# Mutations in a minibinder against bacterial single-stranded DNA-binding protein

The target is a bacterial single-stranded DNA-binding protein.

Target sequence: MAGSVNKVFLMGNLTRDIEVRHISPDTSVAHIGLAVNRRYRTRDGDNREETTFVECEAWGRTGELMSQYLNKGRPVFIEGRLKLDQWQDREGNNRSRLKVVVENFQFVDSKGGDSGGRAGAPAASRSQSETAYEPLEEDDIPF

Starting binder sequence: SEYLYRIYRRARAEFGDFARSDLVRGMFSLFRDMVANGDDPEDVVEYLISQMAKYYKRYLRMNQ

Modelled complex:
């Protein structure tokens, strides 16, 4: 089929740890925040930096693998497609938001920077739900 | 925290037992990150409820 292409390539850093949520025993989804930086120079010679925050979602095995091997701050290369979420708010107004559906990802190897660039250390094993200790207190009303 | 309470109340009212604690906690995490990245809290609440609604519809189809 010809006539359209919907493909996005992004490389950036995770804005948070990835948590996989199961909507049923067979179906899971992960919400992924990505920060993509752009550096440029203005006409006046000033150096500027622009950060674009992109919300991504990954279904099933892809999301599970990302959650297992990536954590906040890690660089990642993402291949996906744009998807427009549309809904009506409580007042009946039409709302929309673009997101990226992850189709594939690759580790961005930091070979030169740290102790070996060994990919494969699962981030999932750090189930450091340490966030459970503070964010879940008074402000995370347990209801 | 007022926004988180609203997310919880709406999720329970609209989706009942589907709005399990782990799903709602996930929405709290998303809310915090999106607001920290500059999104309007009111918009984020509505967006998150809409995402749960989509998950709920998918869940219902699986259990038909």
């Amino acid at each position: 089929m010809a006539g359209s292409v919907n493909k996005v390539f992004l490389m950036g850093n995770l804005t948070r740890d990835i948590e996989v949520r199961h909507i049923s025993p067979d179906t899971s989804v992960a919400h992924i925040g990505l920060a993509v930086n752009r550096r440029y120079r203005t006409r006046d010679g000033d150096n500027r930096e622009e950060t674009t925050f992109v919300e991504c979602e990954a279904w099933g095995r892809t999301g599970e693998l990302m959650s297992q091997y990536l954590n906040k701050g890690r660089p990642v290369f993402i291949e996906g497609r744009l998807k427009l979420d549309q809904w009506q708010d409580r007042e009946g107004n039409n709302r929309s938001r673009l997101k990226v559906v992850v189709e594939n990802f690759q580790f961005v190897d930091s070979k030169g920077g740290d102790s070996g660039g060994r990919a494969g250390a699962p981030a999932a094993s750090r189930s450091q739900s340490e966030t459970a200790y503070e964010p879940l207190e008074e402000d995370d009303i347990p209801f | 925290s007022e926004y988180l309470y609203r997310i919880y109340r709406r999720a329970r009212a609209e989706f009942g037992d589907f709005a399990r604690s782990d799903l709602v906690r996930g929405m709290f995490s998303l809310f915090r990150d999106m607001v920290a990245n500059g999104d309007d809290p009111e918009d984020v609440v509505e967006y998150l409820i809409s995402q749960m609604a989509k998950y709920y519809k998918r869940y219902l189809r699986m259990n038909q």

All structures and effects on binding described here come from computation, not experiment.

## 1. Asp33 to Val and Glu46 to Ala

Two mutations are made to the binder, Asp33 to Val and Glu46 to Ala, and the predicted outcome is a large decline in binding. In the starting design, Asp33 on helix 2 forms a hydrogen bond with target Thr15 and a salt bridge with target Arg16, while Glu46 on helix 3 rests against target Asp89 and Arg90. The mutant cannot be placed reliably on the target. Removing two carboxylates from beside arginine-bearing loops is a plausible cause, though their shares cannot be separated. The starting design remains the running best.

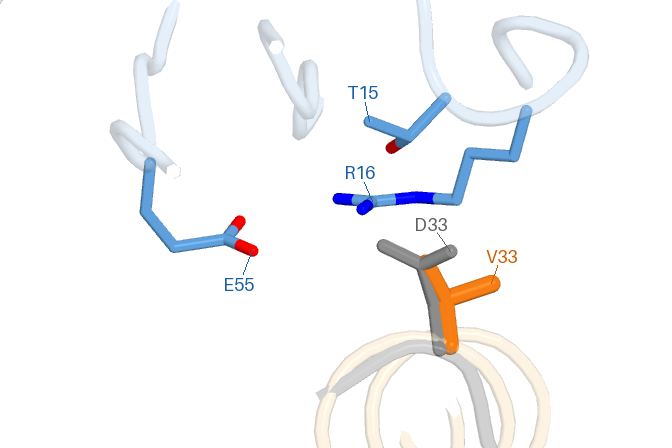
Asp33 to Val, overlaid on the earlier pose near target Thr15, Arg16 and Glu55, with the old side chain gray, the new one orange and target residues blue. Here and below, any dashes link polar atoms that lie close in one sampled model; the text goes by what most predictions agree on, which may be fewer bonds.

## 2. Leu23 to Met and Tyr47 to Leu

With Leu23 to Met and Tyr47 to Leu in place, the binder is predicted to fall far short of the running best. Leu23 only grazes target Arg21 and His22. Tyr47, on helix 3, lies against target Asp85, Trp87 and Arg97 and hydrogen-bonds to Asp85. The mutant has no dependable pose. Leucine lacks both the ring and the hydroxyl, making position 47 the likelier culprit, but neither mutation is tested alone or kept.

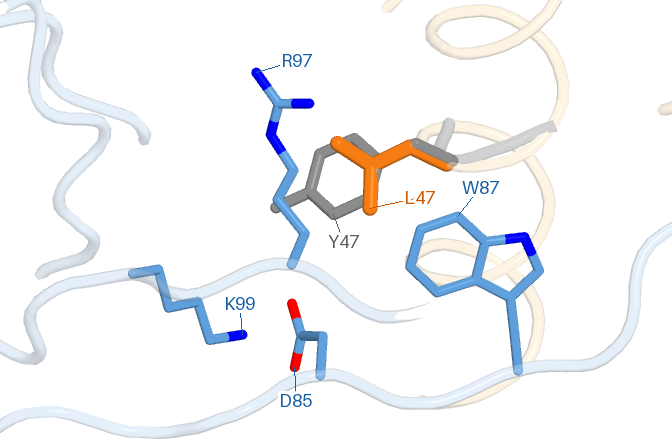
Tyr47 to Leu, overlaid on the earlier pose with target Asp85, Trp87, Arg97 and Lys99.

## 3. Leu30 to Tyr

Judged against the running best, the Leu30 to Tyr mutant has a firmer predicted hold on the target. On helix 2, Leu30 contacts only target His31, whereas tyrosine also reaches target Arg16. The pose shifts, bringing binder Gln51 against His31 too. The longer side chain probably helps by covering more of this polar surface. Tyr30 is carried forward.

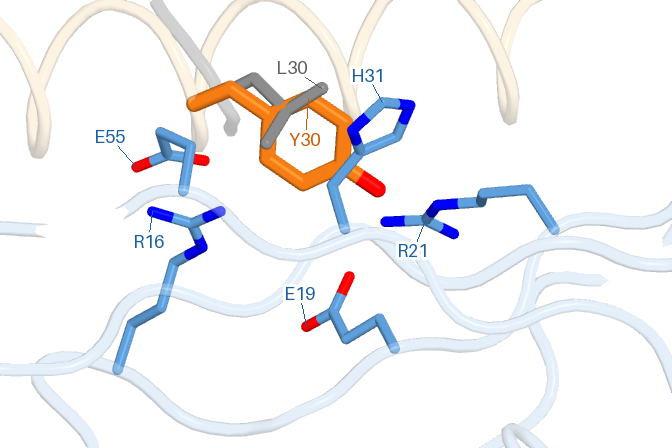
Leu30 to Tyr among target Arg16, Glu19, Arg21, His31 and Glu55.

## 4. Arg25 to Asn and Tyr30 to Arg

Taken together, Arg25 to Asn and Tyr30 to Arg appear to favor binding strongly in the model. Arg25 only brushes target Arg21 and Thr131, and Asn25 makes no lasting contact. Arg30 stays against target His31 and adds a salt bridge to target Glu55, although it sits near the like charge of target Arg16.

The pose shifts again. Binder Lys54 gains a hydrogen bond to the backbone of target Gln86, binder Gln51 loses its contacts with target His31 and Lys99, and binder Arg58 leaves target Trp59. The new salt bridge may explain the gain, but so may the removal of a positive charge near Arg21. Both mutations enter the running best.

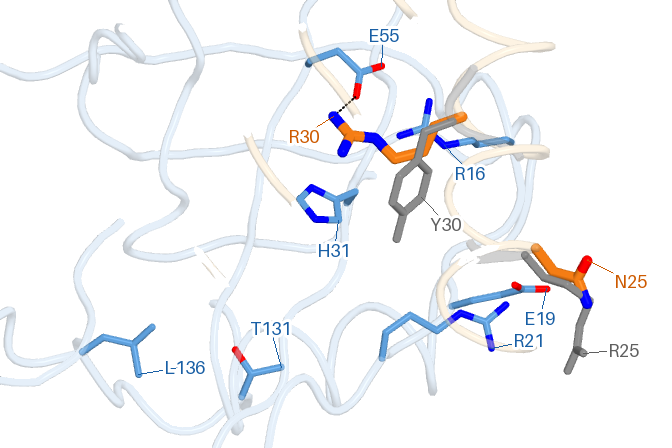
Tyr30 to Arg and Arg25 to Asn, shown with target residues including Arg16, Arg21, His31 and Glu55.

## 5. Gln51 to Gly

With Gln51 to Gly in place, the target is predicted to be engaged far worse than by the running best. Gln51, in the middle of helix 3, hydrogen-bonds to target Asp85, and the mutant has no well-defined pose. Glycine removes that bond and tends to destabilize helices, and either effect could be responsible. Gln51 stays.

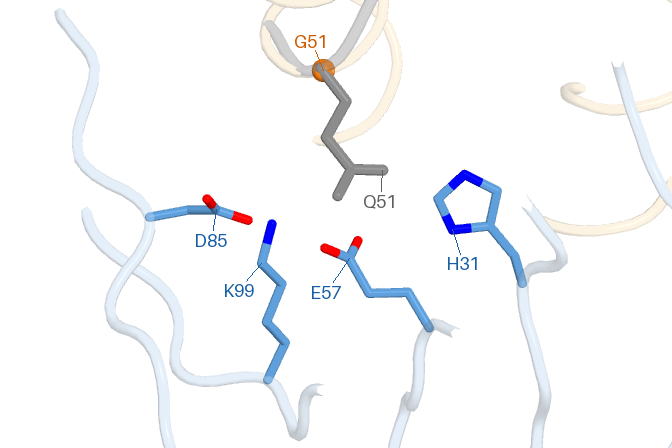
Gln51 to Gly, overlaid on the earlier pose with target His31, Glu57, Asp85 and Lys99.

## 6. Asp33 to Asn and Asn37 to Ser

Against the running best, the pairing of Asp33 to Asn and Asn37 to Ser likely loses on predicted binding, and by a wide margin. Binder Asp33 engages target Thr15 and Arg16, and Asn37, a turn further along helix 2, lies on target Phe53. No reliable pose emerges. Asparagine keeps the shape of aspartate but cannot form the salt bridge, while serine may be too short to reach Phe53. As in mutant 1, loss of the charge at position 33 is a suspect but is not isolated. Both mutations are dropped.

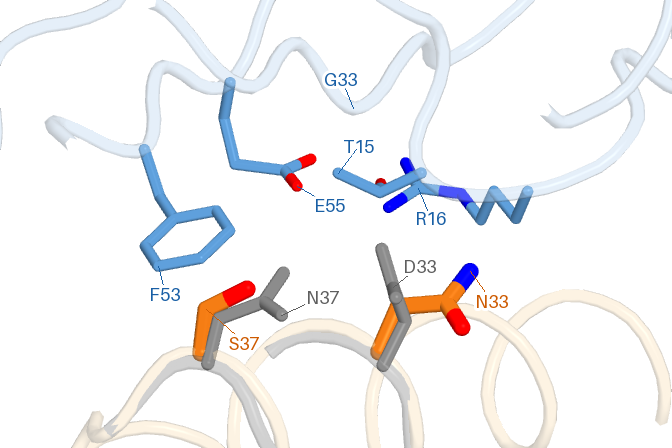
Asp33 to Asn and Asn37 to Ser, overlaid on the earlier pose near target Thr15, Arg16, Phe53 and Glu55.

## 7. Asp43 to Gln

A single mutation is made to the binder, Asp43 to Gln, and the computed outcome is a steep decline in binding. Asp43, early in helix 3, forms a salt bridge with target Arg95. Glutamine is longer and neutral, and the mutant cannot be positioned with confidence. The bridge is necessarily lost, but that alone need not account for so large an effect. Asp43 is retained.

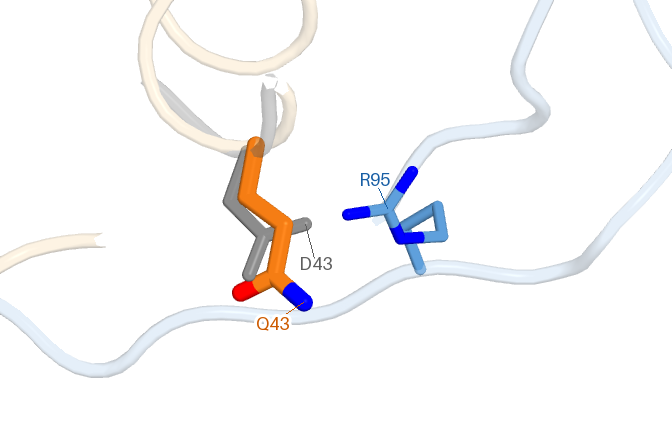
Asp43 to Gln, overlaid on the earlier pose beside target Arg95.

## 8. Arg30 to Gln and Arg58 to Ile

With Arg30 to Gln and Arg58 to Ile in place, the binder is predicted to outbind the running best. Gln30 gives up the salt bridge to target Glu55 but hydrogen-bonds to both Glu55 and target Arg21. It also rests on target His31 and Arg16, now without charge repulsion. On helix 3, Arg58 touches Asp140 and Pro142 in the target's tail, whereas Ile58 settles on target Ile23 and Trp59.

In the shifted pose, binder Gln51 and the backbone of binder Gly26 also hydrogen-bond to Arg21, and Gln51 returns to His31. Binder Lys54 loses its bond to target Gln86. A neutral amide seems suited to the mixed charges around position 30, and isoleucine to the hydrophobic patch, but the gain belongs to the pair. Both are carried forward.

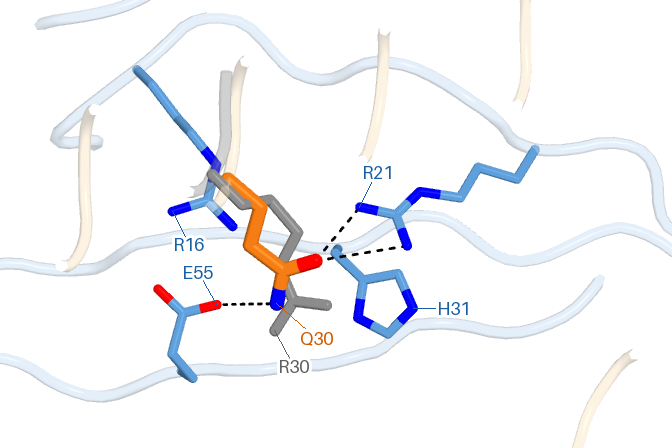
Arg30 to Gln among target Arg16, Arg21, His31 and Glu55.

## 9. Arg10 to Asp and Phe18 to Ile

Judged against the running best, the mutant with Arg10 to Asp and Phe18 to Ile has a much looser predicted hold. Arg10 on helix 1 lies near the like charge of target Arg90, and Phe18, in the following loop, contacts target Ile23. The mutant yields no trustworthy pose. Charge alone would seem to favor Asp10, so the cause may be the lost aromatic ring or a disturbed binder fold. Neither mutation is adopted.

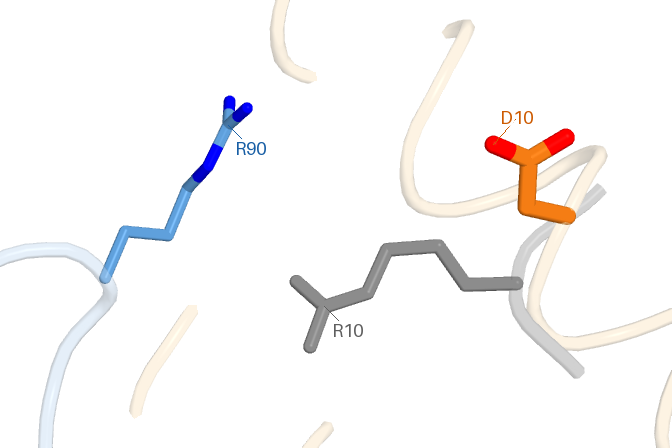
Arg10 to Asp, overlaid on the earlier pose beside target Arg90.

## 10. Gln30 to Glu and Asp33 to Glu

Taken together, Gln30 to Glu and Asp33 to Glu appear to disfavor binding heavily in the model. Glu30 forms a salt bridge with target Arg21 and a hydrogen bond with target His31, but now faces target Glu55 with a like charge instead of a hydrogen bond. Glu33 preserves the links to target Thr15 and Arg16.

Elsewhere, binder Tyr47 separates from target Asp85 and binder Gln51 loses its bond to Arg21, while binder Ile58 picks up target Phe143. Repulsion from Glu55 and the disrupted hydrogen bonds plausibly outweigh the new salt bridge. The running best is unchanged.

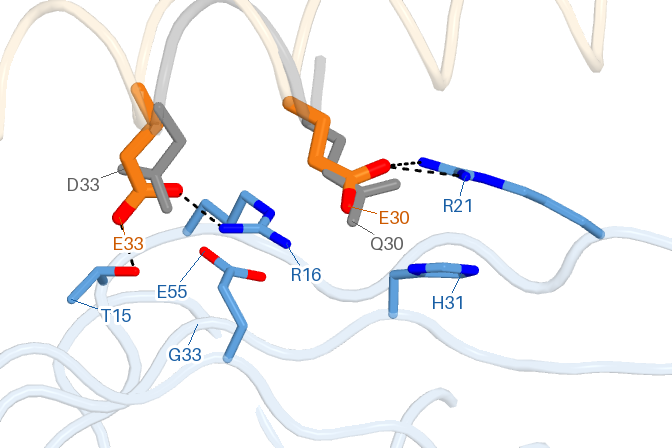
Gln30 to Glu and Asp33 to Glu with target Thr15, Arg16, Arg21, His31 and Glu55.

## 11. Asp33 to Glu and Gln51 to Met

With Asp33 to Glu and Gln51 to Met in place, the modelled binder engages the target worse than the running best does. Glu33 reproduces the contacts of aspartate. Met51 still lies on target His31 but cannot replace glutamine's hydrogen bonds to His31 and target Arg21. Binder Tyr55 gains contacts with Arg21, yet it and binder Gln30 no longer pack against His31, and binder Met34 leaves target Glu55. The thinner network around His31 may explain the decline, though Glu33 could contribute. Neither mutation is kept.

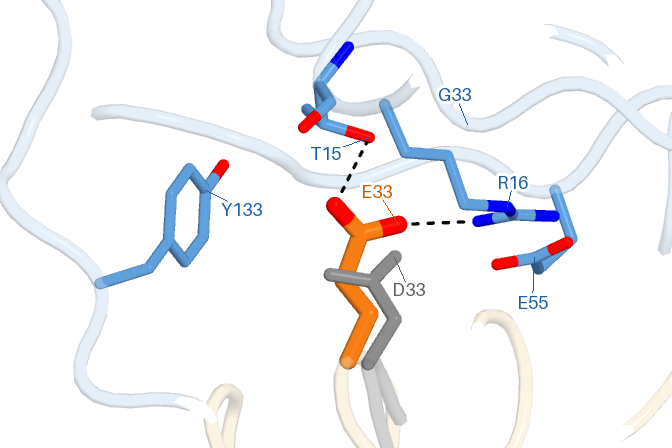
Asp33 to Glu near target Thr15, Arg16 and Glu55, with the old binder overlaid on the new pose.

## 12. Glu46 to Arg

Against the running best, Glu46 to Arg likely loses on predicted binding. Glu46 rests on target Asp89 and Arg90. Arginine keeps only the Asp89 contact and brings a positive charge close to target Arg95, while binder Tyr55 loses its packing on target His31. This arginine-rich region probably suits an acidic side chain better than a basic one. Glu46 stays.

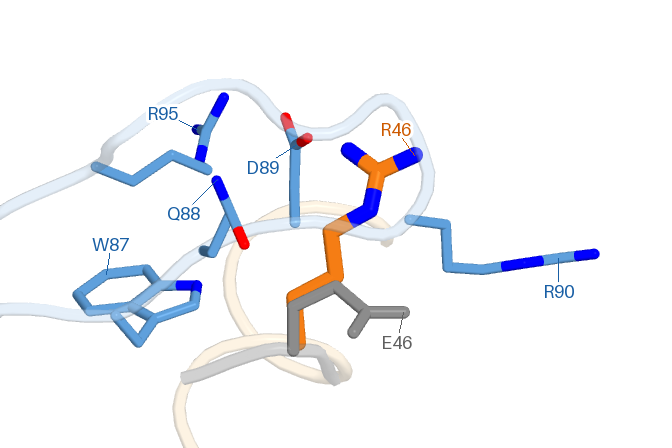
Glu46 to Arg near target Trp87, Asp89, Arg90 and Arg95.

## 13. Met34 to Arg

The binder's Met34 is changed to Arg, and the predicted outcome is a large decline in binding. Met34 on helix 2 lies against target Glu55. Arginine could in principle pair with that residue, but no reliable pose is found. A charged group may be hard to accommodate here, with target Arg97 nearby, although the contacts cannot confirm this. Met34 is retained.

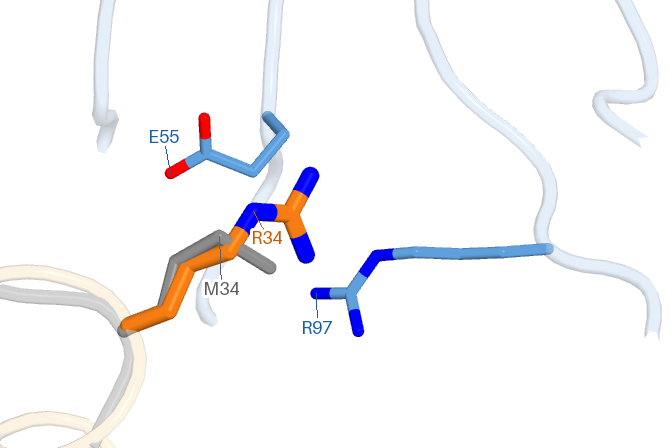
Met34 to Arg, overlaid on the earlier pose with target Glu55 and Arg97.

## 14. Asn25 to His

With Asn25 to His in place, the binder is expected to roughly match the running best. Asn25 scarcely reaches target Glu19, whereas histidine rests against it and forms a hydrogen bond. The added contact brings no evident benefit, perhaps because water competes for a bond at the edge of the interface. Asn25 stays.

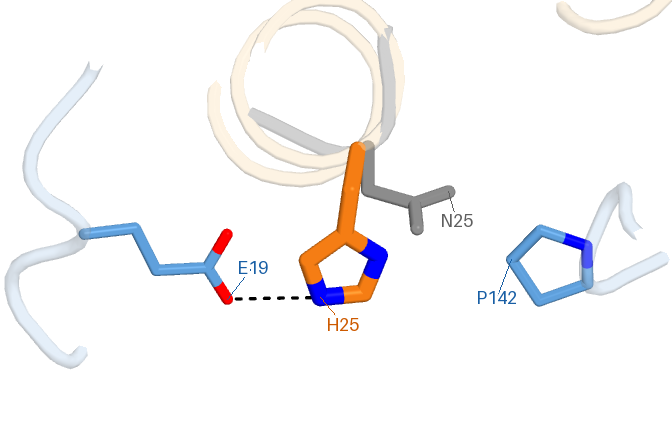
Asn25 to His with target Glu19 and Pro142, the old binder overlaid on the new pose.

## 15. Arg6 to Lys

Judged against the running best, the Arg6 to Lys mutant's predicted hold is neither firmer nor looser. Arg6 on helix 1 sits near the like charge of target Arg90, and Lys6 has no persistent target contact. The charge is conserved, and any repulsion relieved is probably minor. The mutation is not carried forward.

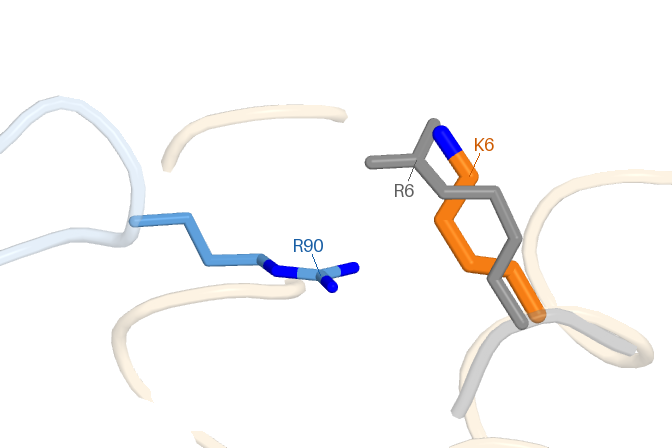
Arg6 to Lys beside target Arg90.

## 16. Asp43 to Gly

Taken on its own, Asp43 to Gly appears to be binding-neutral in the model. The salt bridge to target Arg95 disappears, and glycine makes no stable contact in its place. The bridge therefore seems dispensable, which suggests that the decline in mutant 7 stems from glutamine itself, for reasons the contacts do not reveal. The running best keeps Asp43.

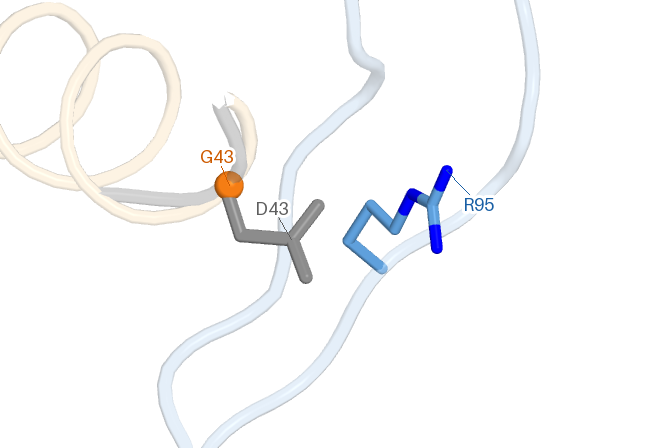
Asp43 to Gly beside target Arg95.

## The final design

The overall best is mutant 8, which differs from the starting design by Arg25 to Asn, Leu30 to Gln and Arg58 to Ile. Its interface is modelled with confidence, and its predicted binding is far better than that of the start.

Final binder sequence: SEYLYRIYRRARAEFGDFARSDLVNGMFSQFRDMVANGDDPEDVVEYLISQMAKYYKIYLRMNQ

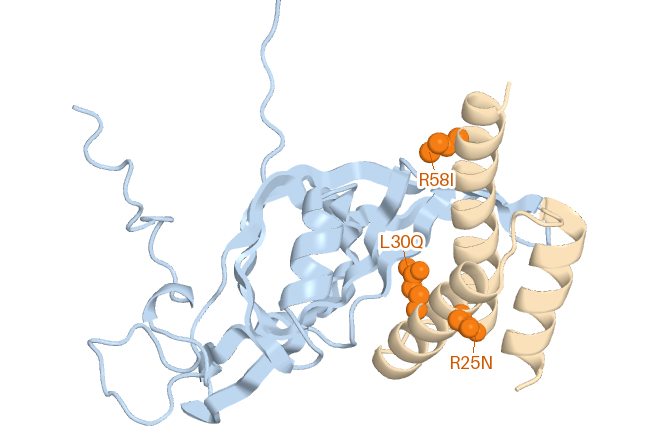
The final complex, with the target pale blue, the binder pale orange and the side chains that differ from the start as orange spheres.

## What the target asks of a binder

The predictions favor a binder whose helices 2 and 3 meet the target's strands with neutral hydrogen-bonding groups at the center. Glutamines at binder positions 30 and 51 serve target Arg21 and His31, with Gln30 also reaching target Glu55. Binder Tyr47 covers target Asp85, Trp87 and Arg97, while Tyr55 and a hydrophobic residue at 58 cover target Ile23 and Trp59. The favored design also has aspartate at 33 facing target Thr15 and Arg16, methionine at 34 against Glu55, and glutamate at 46 beside target Arg90. Support for positions 33, 47 and 58 comes only from paired mutations, and position 55 is untested.

The predictions disfavor arginine at binder positions 34 and 46, glycine at 51 and glutamine at 43. Pairs that put glutamate at 30, methionine at 51 or any tested replacement at 33 also fare worse. Lysine at 6, histidine at 25 and glycine at 43 are tolerated without gain. On this surface of mixed charges, an added salt bridge or hydrogen bond does not by itself ensure better predicted binding.